Side-chain substitutions in a minibinder against an ABC transporter domain-containing protein

The starting design is a helical minibinder of 70 residues, modelled with its first and third helices lying against the target, an ABC transporter domain-containing protein.

Target sequence: MTAPRQQPPRLTLDNVSHTHRGAGHPALERLSLDLGPGVVALLGPNGAGKSTLMRILATVVRPTAGRVLWNGTDTARRPEPLRRVLGYLPQDFGAPARLTAAEFLRYLAAAKGLPHRAARARTAELLAAVNLGGEANRRLGAMSGGMRQRVGIAQALLNDPRLLIVDEPTVGLDPGERSRFLDLLGELAADRIVLLSTHIVTDAAASADRIAVLSGGRLRRAGTVAELLRHTAGSVFETVVPSSELPLMRARWQIVRTARAEHGVRVRLLAPGGRPPEGAAPAAPELEDAYRLLVGEQPSAAFAAGVGAGVPA

Starting design: DDERKEIVRDLIDLLKELLPEADDPEEREFIERLLAAARAYLDSDDGDDRVFDELKDAVTRIVQFGAYAR

Predicted complex (target, then binder):
Amino acid sequence: MTAPRQQPPRLTLDNVSHTHRGAGHPALERLSLDLGPGVVALLGPNGAGKSTLMRILATVVRPTAGRVLWNGTDTARRPEPLRRVLGYLPQDFGAPARLTAAEFLRYLAAAKGLPHRAARARTAELLAAVNLGGEANRRLGAMSGGMRQRVGIAQALLNDPRLLIVDEPTVGLDPGERSRFLDLLGELAADRIVLLSTHIVTDAAASADRIAVLSGGRLRRAGTVAELLRHTAGSVFETVVPSSELPLMRARWQIVRTARAEHGVRVRLLAPGGRPPEGAAPAAPELEDAYRLLVGEQPSAAFAAGVGAGVPA
Amino acid sequence: DDERKEIVRDLIDLLKELLPEADDPEEREFIERLLAAARAYLDSDDGDDRVFDELKDAVTRIVQFGAYAR
């Protein structure tokens, strides 16, 4: 890799909104976030606005309102400084099956303007950096999913980026490949901003210094795991109930998980505001609880339809 | 100039390998247009710096974003 830069990079989103042409509702609403070096996980369900946000940060789409600042400079006015140091790994990048890893990277290095000699040297360096040095002449079609994802990281690193965006990178990887890939992202984040897009809570927990929870086009909360757990404190409860009671409980509380218990079903649930089922005990929050709380629980259909007197917020 | 044409030949080689991998008809059509533009660049006596830069950017974006990057 090249020598470290003198100043750490900074990416600032200032009230970013976006409505796609012809859409009846915005994809993003007034999103603000300030990022420096490290892994930040953009965590949220599919459809939460993650793809729209990533395309805006990659300067492929201009936001409808608000602004994105790269090291203080508005990327809508001057996108070139960010584009020069941007690396992007899509979930399904174009990996031509007949090319070897070395050929693919060399051609992309040429597309980034590297002369042939520099392109060959950079390719060898990057394959070594992603632990594929011995696989340079293997065709991409003969590689495992995990190996192809490592080639994908290598292509994203060709221009020595300061911002690396990685979209749902662990889908299709076995557990060992997943763990090694997330470790690689952490190593790359020492002097870079690494933005990891995922809907998988355990990936965010395993890799991210900060987590930004996105739902319904809005940033619900951003912080460390510890900060998100602190926000969730007092909202998590456990109880054991007969299986026959689960439907009634689901109508009133968001159930995070269930497990078999000696005398029924152990139920972990959310009760923000401290109104759990009678007999339920407080439980220490986990990141899944924080995620579920922030993405939101919806009232049951019976309560939403005005069936009876609801409990006031 | 010779270096630029060498790069464009490499871009053509990559585009030819990307074409059969393109699932979307709009993406395939875009790749075919880029191939035509790259071949025209090679046939020109004096390549335009702007066209050269646009070809490089378009190929990079196809790999990273697919047809939606055009």
């Amino acid at each position: 890799m090249t020598a470290p830069r003198q100043q750490p990079p900074r990416l600032t989103l200032d009230n970013v909104s976006h409505t796609h042409r012809g859409a009846g509702h915005p994809a993003l609403e007034r999103l603000s976030l300030d990022l420096g070096p490290g892994v930040v996980a953009l965590l949220g369900p599919n459809g939460a606005g993650k793809s729209t946000l990533m395309r805006i940060l990659a300067t492929v789409v201009r936001p409808t309102a608000g602004r994105v600042l790269w090291n203080g400079t508005d990327t809508a006015r001057r996108p070139e400084p960010l584009r020069r140091v941007l690396g992007y790994l899509p979930q399904d990048f174009g990996a031509p099956a007949r090319l070897t890893a070395a050929e693919f990277l060399r051609y992309l290095a040429a597309a980034k303007g590297l002369p042939h000699r520099a392109a060959r040297a950079r390719t060898a360096e990057l394959l070594a950096a992603v632990n594929l040095g011995g696989e340079a002449n293997r065709r991409l079609g003969a590689m495992s999913g995990g190996m192809r994802q490592r080639v994908g990281i290598a292509q994203a690193l060709l221009n020595d980026p300061r911002l690396l965006i990685v979209d749902e990178p662990t889908v299709g990887l076995d557990p060992g490949e997943r763990s090694r890939f997330l470790d690689l992202l952490g190593e790359l984040a020492a002097d870079r901003i690494v933005l990891l897009s995922t809907h998988i809570v355990t990936d965010a927990a395993a890799s991210a210094d900060r987590i930004a929870v996105l739902s319904g086009g809005r940033l619900r909360r951003a912080g460390t795991v510890a900060e998100l757990l602190r926000h969730t404190a007092g909202s998590v409860f456990e109880t054991v109930v007969p299986s026959s009671e689960l439907p009634l409980m689901r109508a009133r509380w968001q159930i995070v998980r269930t497990a078999r218990a000696e005398h029924g079903v152990r139920v972990r649930l959310l009760a923000p505001g401290g109104r759990p089922p009678e007999g339920a005990a407080p439980a220490a929050p986990e990141l899944e609880d924080a995620y579920r709380l922030l993405v939101g629980e919806q009232p049951s259909a019976a309560f939403a339809a005005g069936v009876g007197a609801g409990v006031p917020a | 100039d010779d270096e630029r044409k060498e790069i464009v030949r490499d871009l053509i080689d990559l585009l030819k390998e990307l074409l059969p991998e393109a699932d979307d008809p709009e993406e395939r059509e875009f790749i075919e247009r880029l191939l035509a533009a790259a071949r025209a660049y090679l046939d020109s006596d004096d390549g335009d710096d702007r066209v050269f830069d646009e070809l490089k950017d378009a190929v990079t974006r196809i790999v990273q974003f697919g047809a939606y990057a055009r």

Binder helix 1 runs from target P115 and H116, along the target helix bearing F104, Y107, L108, A110 and A111, to the target loop from P96 to L99. Helix 3 meets the same target helix and reaches on to target G94, Y88, A58 and V60. Every structure and every verdict on binding here comes from computation, with no experiment behind it. Each design is made from, and compared with, the best one so far, called the working design.

The first design combines D13E and V63I. Binder D13, in helix 1, rests against target Y107, while V63, in helix 3, touches target F104 and L108 and shares a backbone hydrogen bond with G94. The pair scores about level with the start and is not kept. Both new side chains retain the old partners, though the bond to G94 is gone. Either site seems able to take an extra carbon without profiting from it.

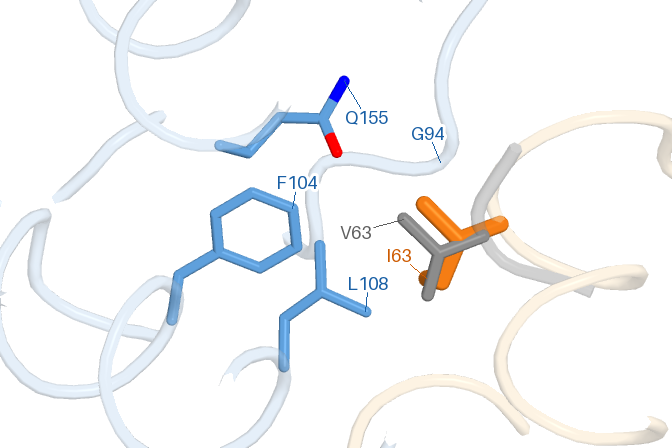
V63I near target G94, F104, L108 and Q155, with the old side chain in gray, the new one in orange and target residues in blue. The close-ups each come from a single predicted structure, whose polar contacts are dashed; the text goes by what most predictions agree on, which may be fewer bonds.

E17D comes with K56E. In helix 1, E17 lies against target P96 and L99 and forms a salt bridge with R98; in helix 3, K56 leans on target A111. This design ranks far lower and is dropped. No reliable bound arrangement emerges, so there are no new contacts to read. The shorter acid may reach the loop poorly, or the charge reversal at 56 may be costly, but this design cannot separate the two.

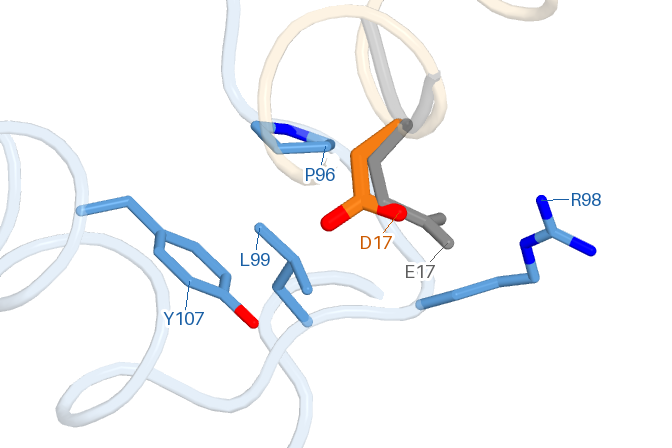
E17D, with the variant laid onto the earlier design's pose, beside target P96, R98, L99 and Y107.

I7R and L14M both alter helix 1, where I7 touches target A110 and L14 sits among target F104, Y107 and L108. Together they are predicted to be harmful, and the starting design stays. Again the binder cannot be placed with confidence. A charged arginine may suit a nonpolar contact badly, and flexible methionine may fit less snugly than leucine, though neither is tested alone.

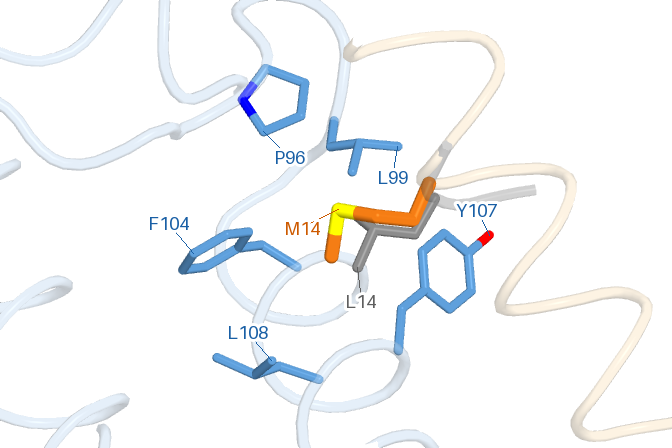
L14M among target P96, L99, F104, Y107 and L108.

Further along helix 1 come L18F and P20A. Binder L18 contacts target P96, and P20 only grazes target R98. The result scores above the start and becomes the working design. F18 stays on P96 and A20 remains marginal. Elsewhere, binder E6 gains a hydrogen bond to the backbone of target H116, I7 reaches target L114, and L11 reaches target A110. Aromatic rings often stack well on proline, and alanine generally suits a helix better than proline does, so either substitution could be responsible.

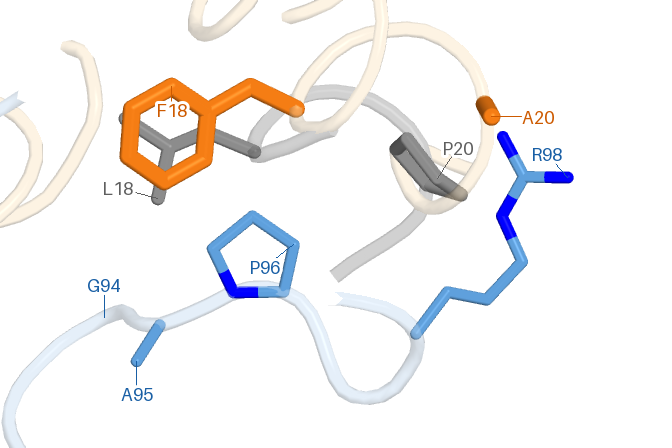
L18F and P20A beside target G94, A95, P96 and R98.

D57W changes a helix 3 residue that has no consistent contact with the target. The predicted gain is large, and W57 is carried forward. The tryptophan lies against target V60 and R83. Binder Q64 also gains hydrogen bonds to target Q155 and the backbone of Y88, and F18 picks up target A95. The broad indole probably covers surface that the short aspartate could not reach, including the valine and the hydrocarbon part of the arginine, and may seat the end of helix 3 better.

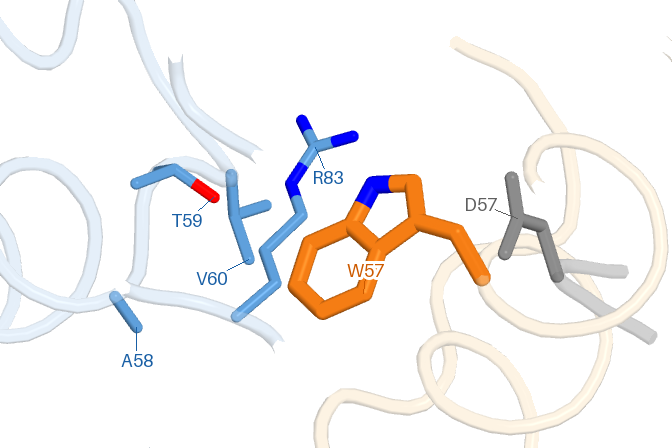
D57W with target A58, T59, V60 and R83.

The next design pairs E6S, at a helix 1 residue touching target H116, with K56D, at the lysine against target A111. It scores far below the working design and is set aside. S6 has no lasting contact, binder I7 loses target L114 and P115, and binder D10 loses target A110. D56 still touches A111 and even forms a salt bridge with target K112. The loosened start of helix 1 may explain the loss, although both designs with an acid at 56 fare very poorly.

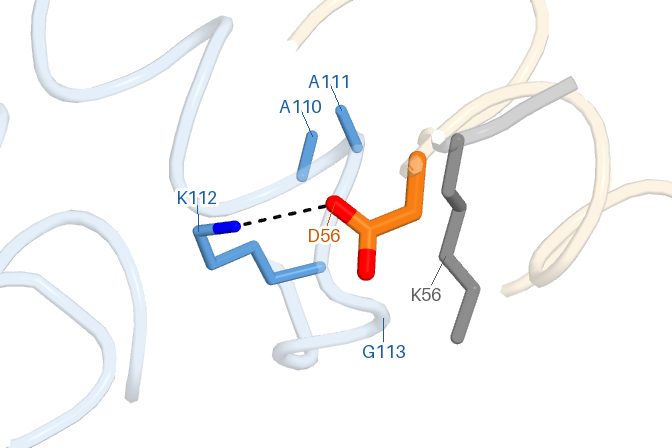
K56D next to target A110, A111, K112 and G113.

K56Q alone swaps that same lysine on target A111 for a neutral amide. It is expected to reduce affinity, so K56 stays. Q56 keeps the A111 contact and adds hydrogen bonds to the backbone of target A110 and A111, so the contacts do not explain the result. One possibility is that a positive charge is favored here, at the C-terminal end of a target helix, where exposed carbonyls carry partial negative charge. That would also fit the two acidic variants.

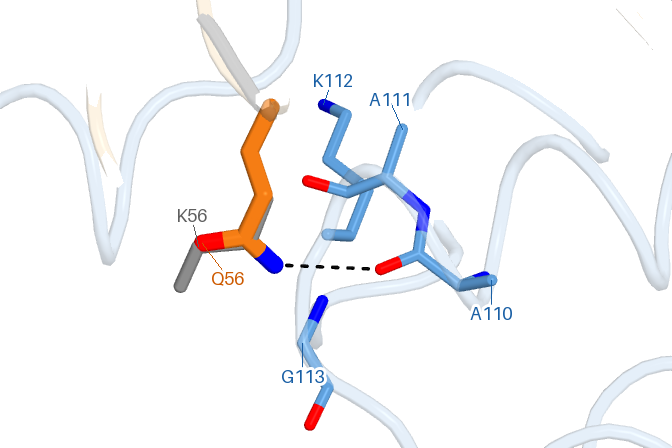
K56Q beside the target stretch from A110 to G113.

K56L and F65Y are both in helix 3, where K56 meets target A111 and F65 nestles among target A58, V60 and Y88. The design ranks lower and is not adopted. Both new residues keep those contacts, the backbone of Y65 hydrogen-bonds to target R55, and binder Q64 gains a bond to target K112. However, binder L14 loses target P96, and V63 loses its backbone bond to target G94. The missing positive charge, the added hydroxyl in a mostly nonpolar site, or both could be at fault.

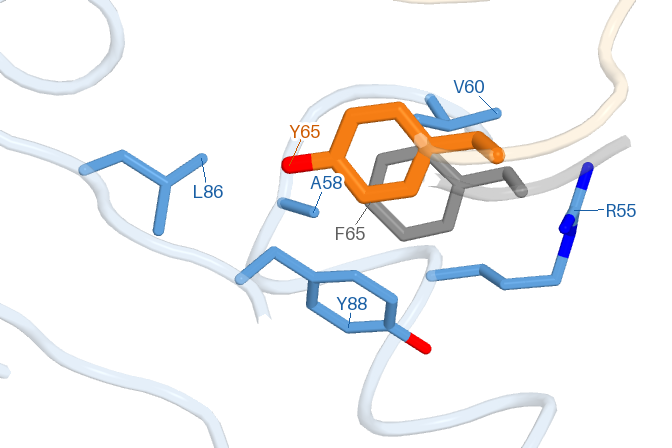
F65Y among target R55, A58, V60, L86 and Y88.

E17I replaces the helix 1 glutamate that lies along target P96, R98 and L99 and pairs with the charge of R98. The substitution is predicted to be harmless but no improvement, and it is not kept. I17 touches the same residues without the salt bridge, while binder L14 slips off target P96 and F18 off target G94 and A95. The salt bridge appears dispensable, though any benefit from a nonpolar side chain may be offset by bulky isoleucine displacing its neighbors.

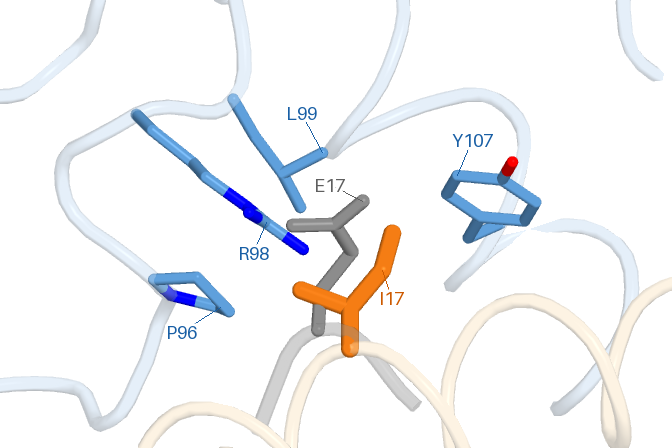
E17I with target P96, R98, L99 and Y107.

I7M arrives with E17A. Binder I7 touches target A110, G113, L114 and P115, and E17 holds the loop contacts just described. The pair is predicted to be helpful, and both join the working design. M7 keeps all of isoleucine's partners, and A17 retains P96 and L99 while giving up R98. Binder L14 gains contact with target F104 and L108, and E21 bonds to the backbone of target R98, although D10 loses target A110. A small residue at 17 may let helix 1 settle closer, and both new residues favor helices, but the credit cannot be divided.

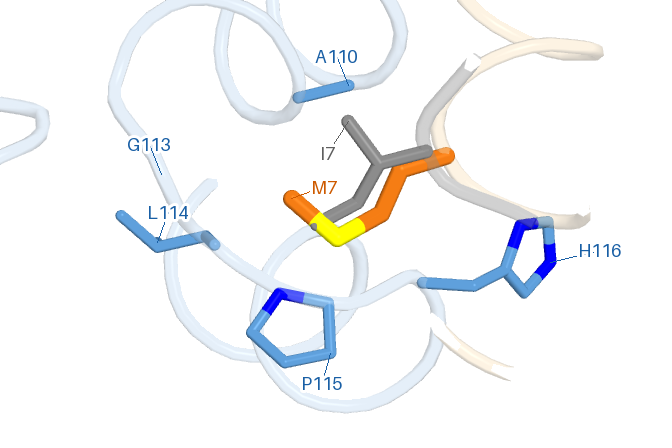
I7M near target A110, G113, L114, P115 and H116.

L14V is then combined with V63I. Binder L14 spans target P96, F104, Y107 and L108, and V63 shares F104 and L108 while bonding to the backbone of target G94. The outcome is a predicted loss, and neither is retained. V14 reaches only Y107. I63 keeps its nonpolar contacts without the G94 bond, and binder Q64 gains a hydrogen bond to target K112. Since the earlier design containing V63I changes little, the shortened side chain at 14 is the likelier cause.

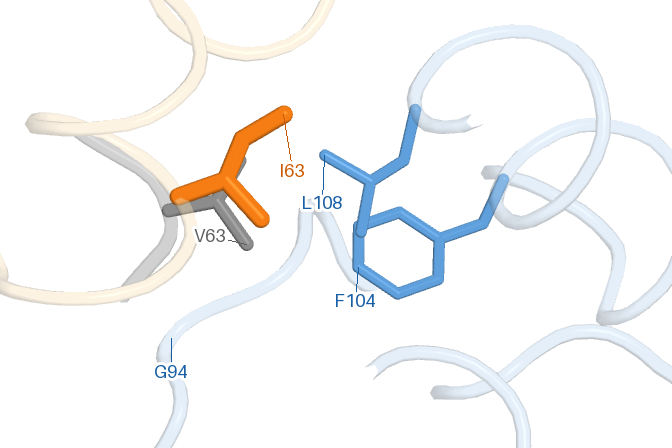
V63I beside target G94, F104 and L108.

D13K reverses the charge of the helix 1 residue resting on target Y107. The ranking hardly moves, and D13 stays. K13 touches the same tyrosine, as glutamate does in the first design, which suggests that this contact depends little on charge.

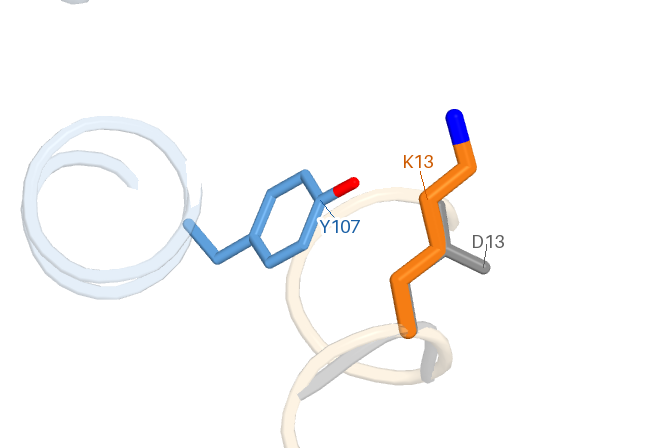
D13K next to target Y107.

Another design repeats D13K, at the Y107 contact, and adds T60V, at a helix 3 threonine that only brushes target A111 and K112. It scores on a par with the working design, which is unchanged. K13 again lies on Y107, and V60 now makes a steady contact with A111. Exchanging a hydroxyl for a methyl apparently buries too little extra surface to matter.

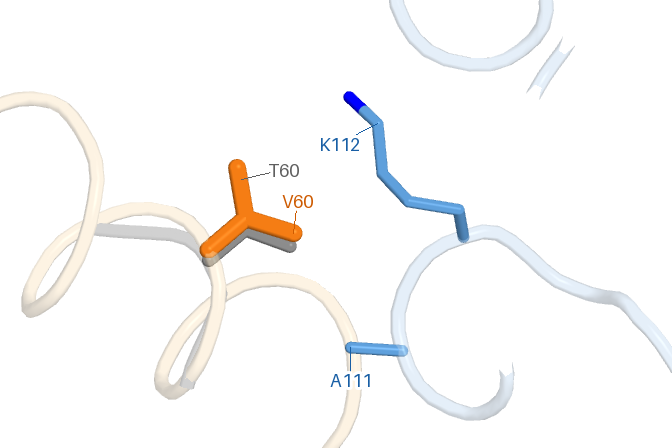
T60V with target A111 and K112.

L14Q puts an amide in place of the leucine that contacts target P96, F104, Y107 and L108. It is expected to reduce affinity sharply and is discarded. Q14 holds on to Y107 alone. As the only substitution, it ties the loss to position 14, probably because a polar group gives up water there without finding hydrogen-bond partners. Taken with the valine and methionine designs, it suggests that leucine's shape matters as well as its hydrophobicity.

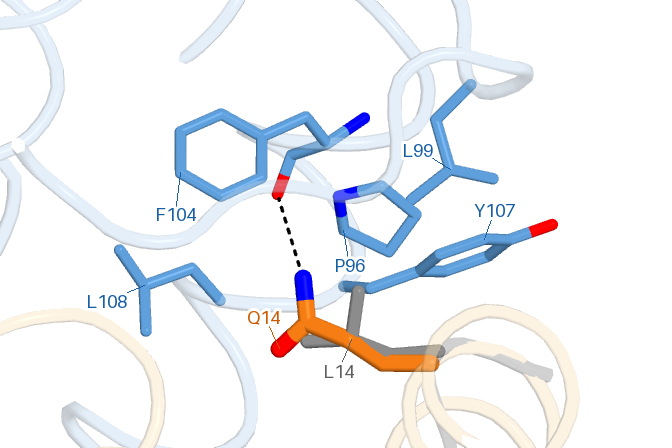
L14Q among target P96, L99, F104, Y107 and L108.

L11F is paired with F65Y. In helix 1, L11 lies over target A110 and A111; F65 contacts target A58, V60 and Y88, and its backbone bonds to target R55. This design scores below the working design and is not kept. Both rings retain the side-chain contacts, but the R55 bond is lost. Binder D10 gains target A110, F18 gains target F104, and T60 bonds to the backbone of target A111. Meanwhile binder L14 loses target P96, F18 loses target A95, and V63 loses its bond to target G94. The L14 and V63 losses recur in both F65Y designs, hinting that tyrosine shifts the binder, though it is never tested alone.

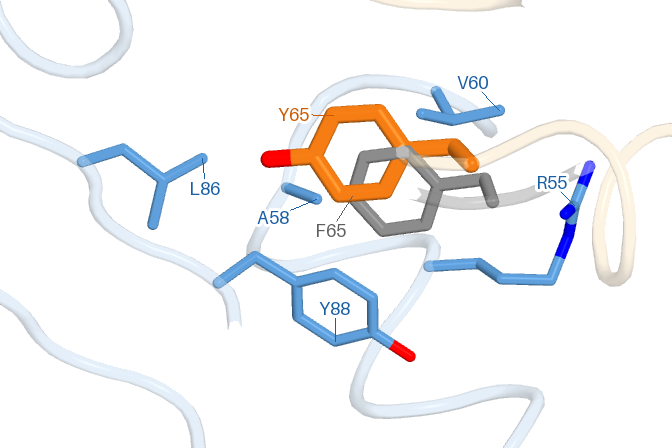
F65Y beside target R55, A58, V60, L86 and Y88.

The best design overall carries I7M, E17A, L18F, P20A and D57W. It ranks far higher than the start, and its interface is predicted with confidence.

Final design: DDERKEMVRDLIDLLKAFLAEADDPEEREFIERLLAAARAYLDSDDGDDRVFDELKWAVTRIVQFGAYAR

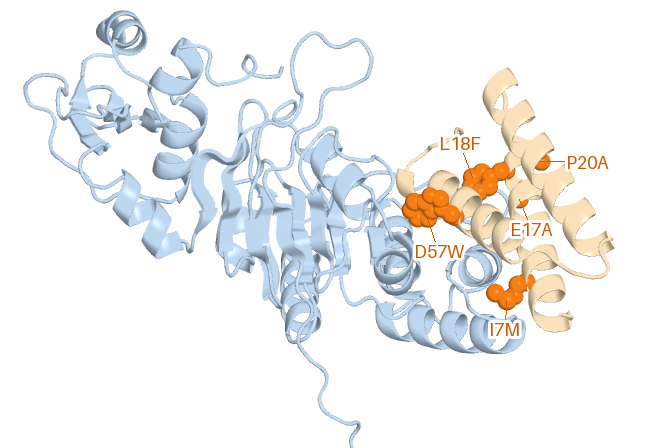
The whole final complex, with the target in pale blue, the binder in pale orange and the side chains that differ from the start as orange spheres.

The predictions favor a binder with a largely nonpolar face across helices 1 and 3. The clearest preferences, each backed by a single substitution, are leucine at 14 against target F104, Y107 and L108, tryptophan at 57 against target V60 and R83, and lysine at 56 beside target A111. Paired substitutions support phenylalanine at 18 on target P96 with alanine at 20, and methionine at 7 with alanine at 17. The favored model also keeps binder L11, V63 and F65 as nonpolar contacts. Its polar links, never varied here, run from binder D10 to target R106 and H116, from E21 to target A97 and R98, and from Q64 to target Y88 and Q155.

Binder position 13 appears to accept either charge, 60 accepts valine, and 17 needs no salt bridge. The predictions disfavor a polar or shorter residue at 14 and every tested replacement of K56, most of all in designs with an acid there. I7R, L14M, E6S, E17D, L11F and F65Y occur only in lower-ranking pairs and warrant caution. An added hydrogen bond or salt bridge is not in itself a sign of better predicted binding on this target.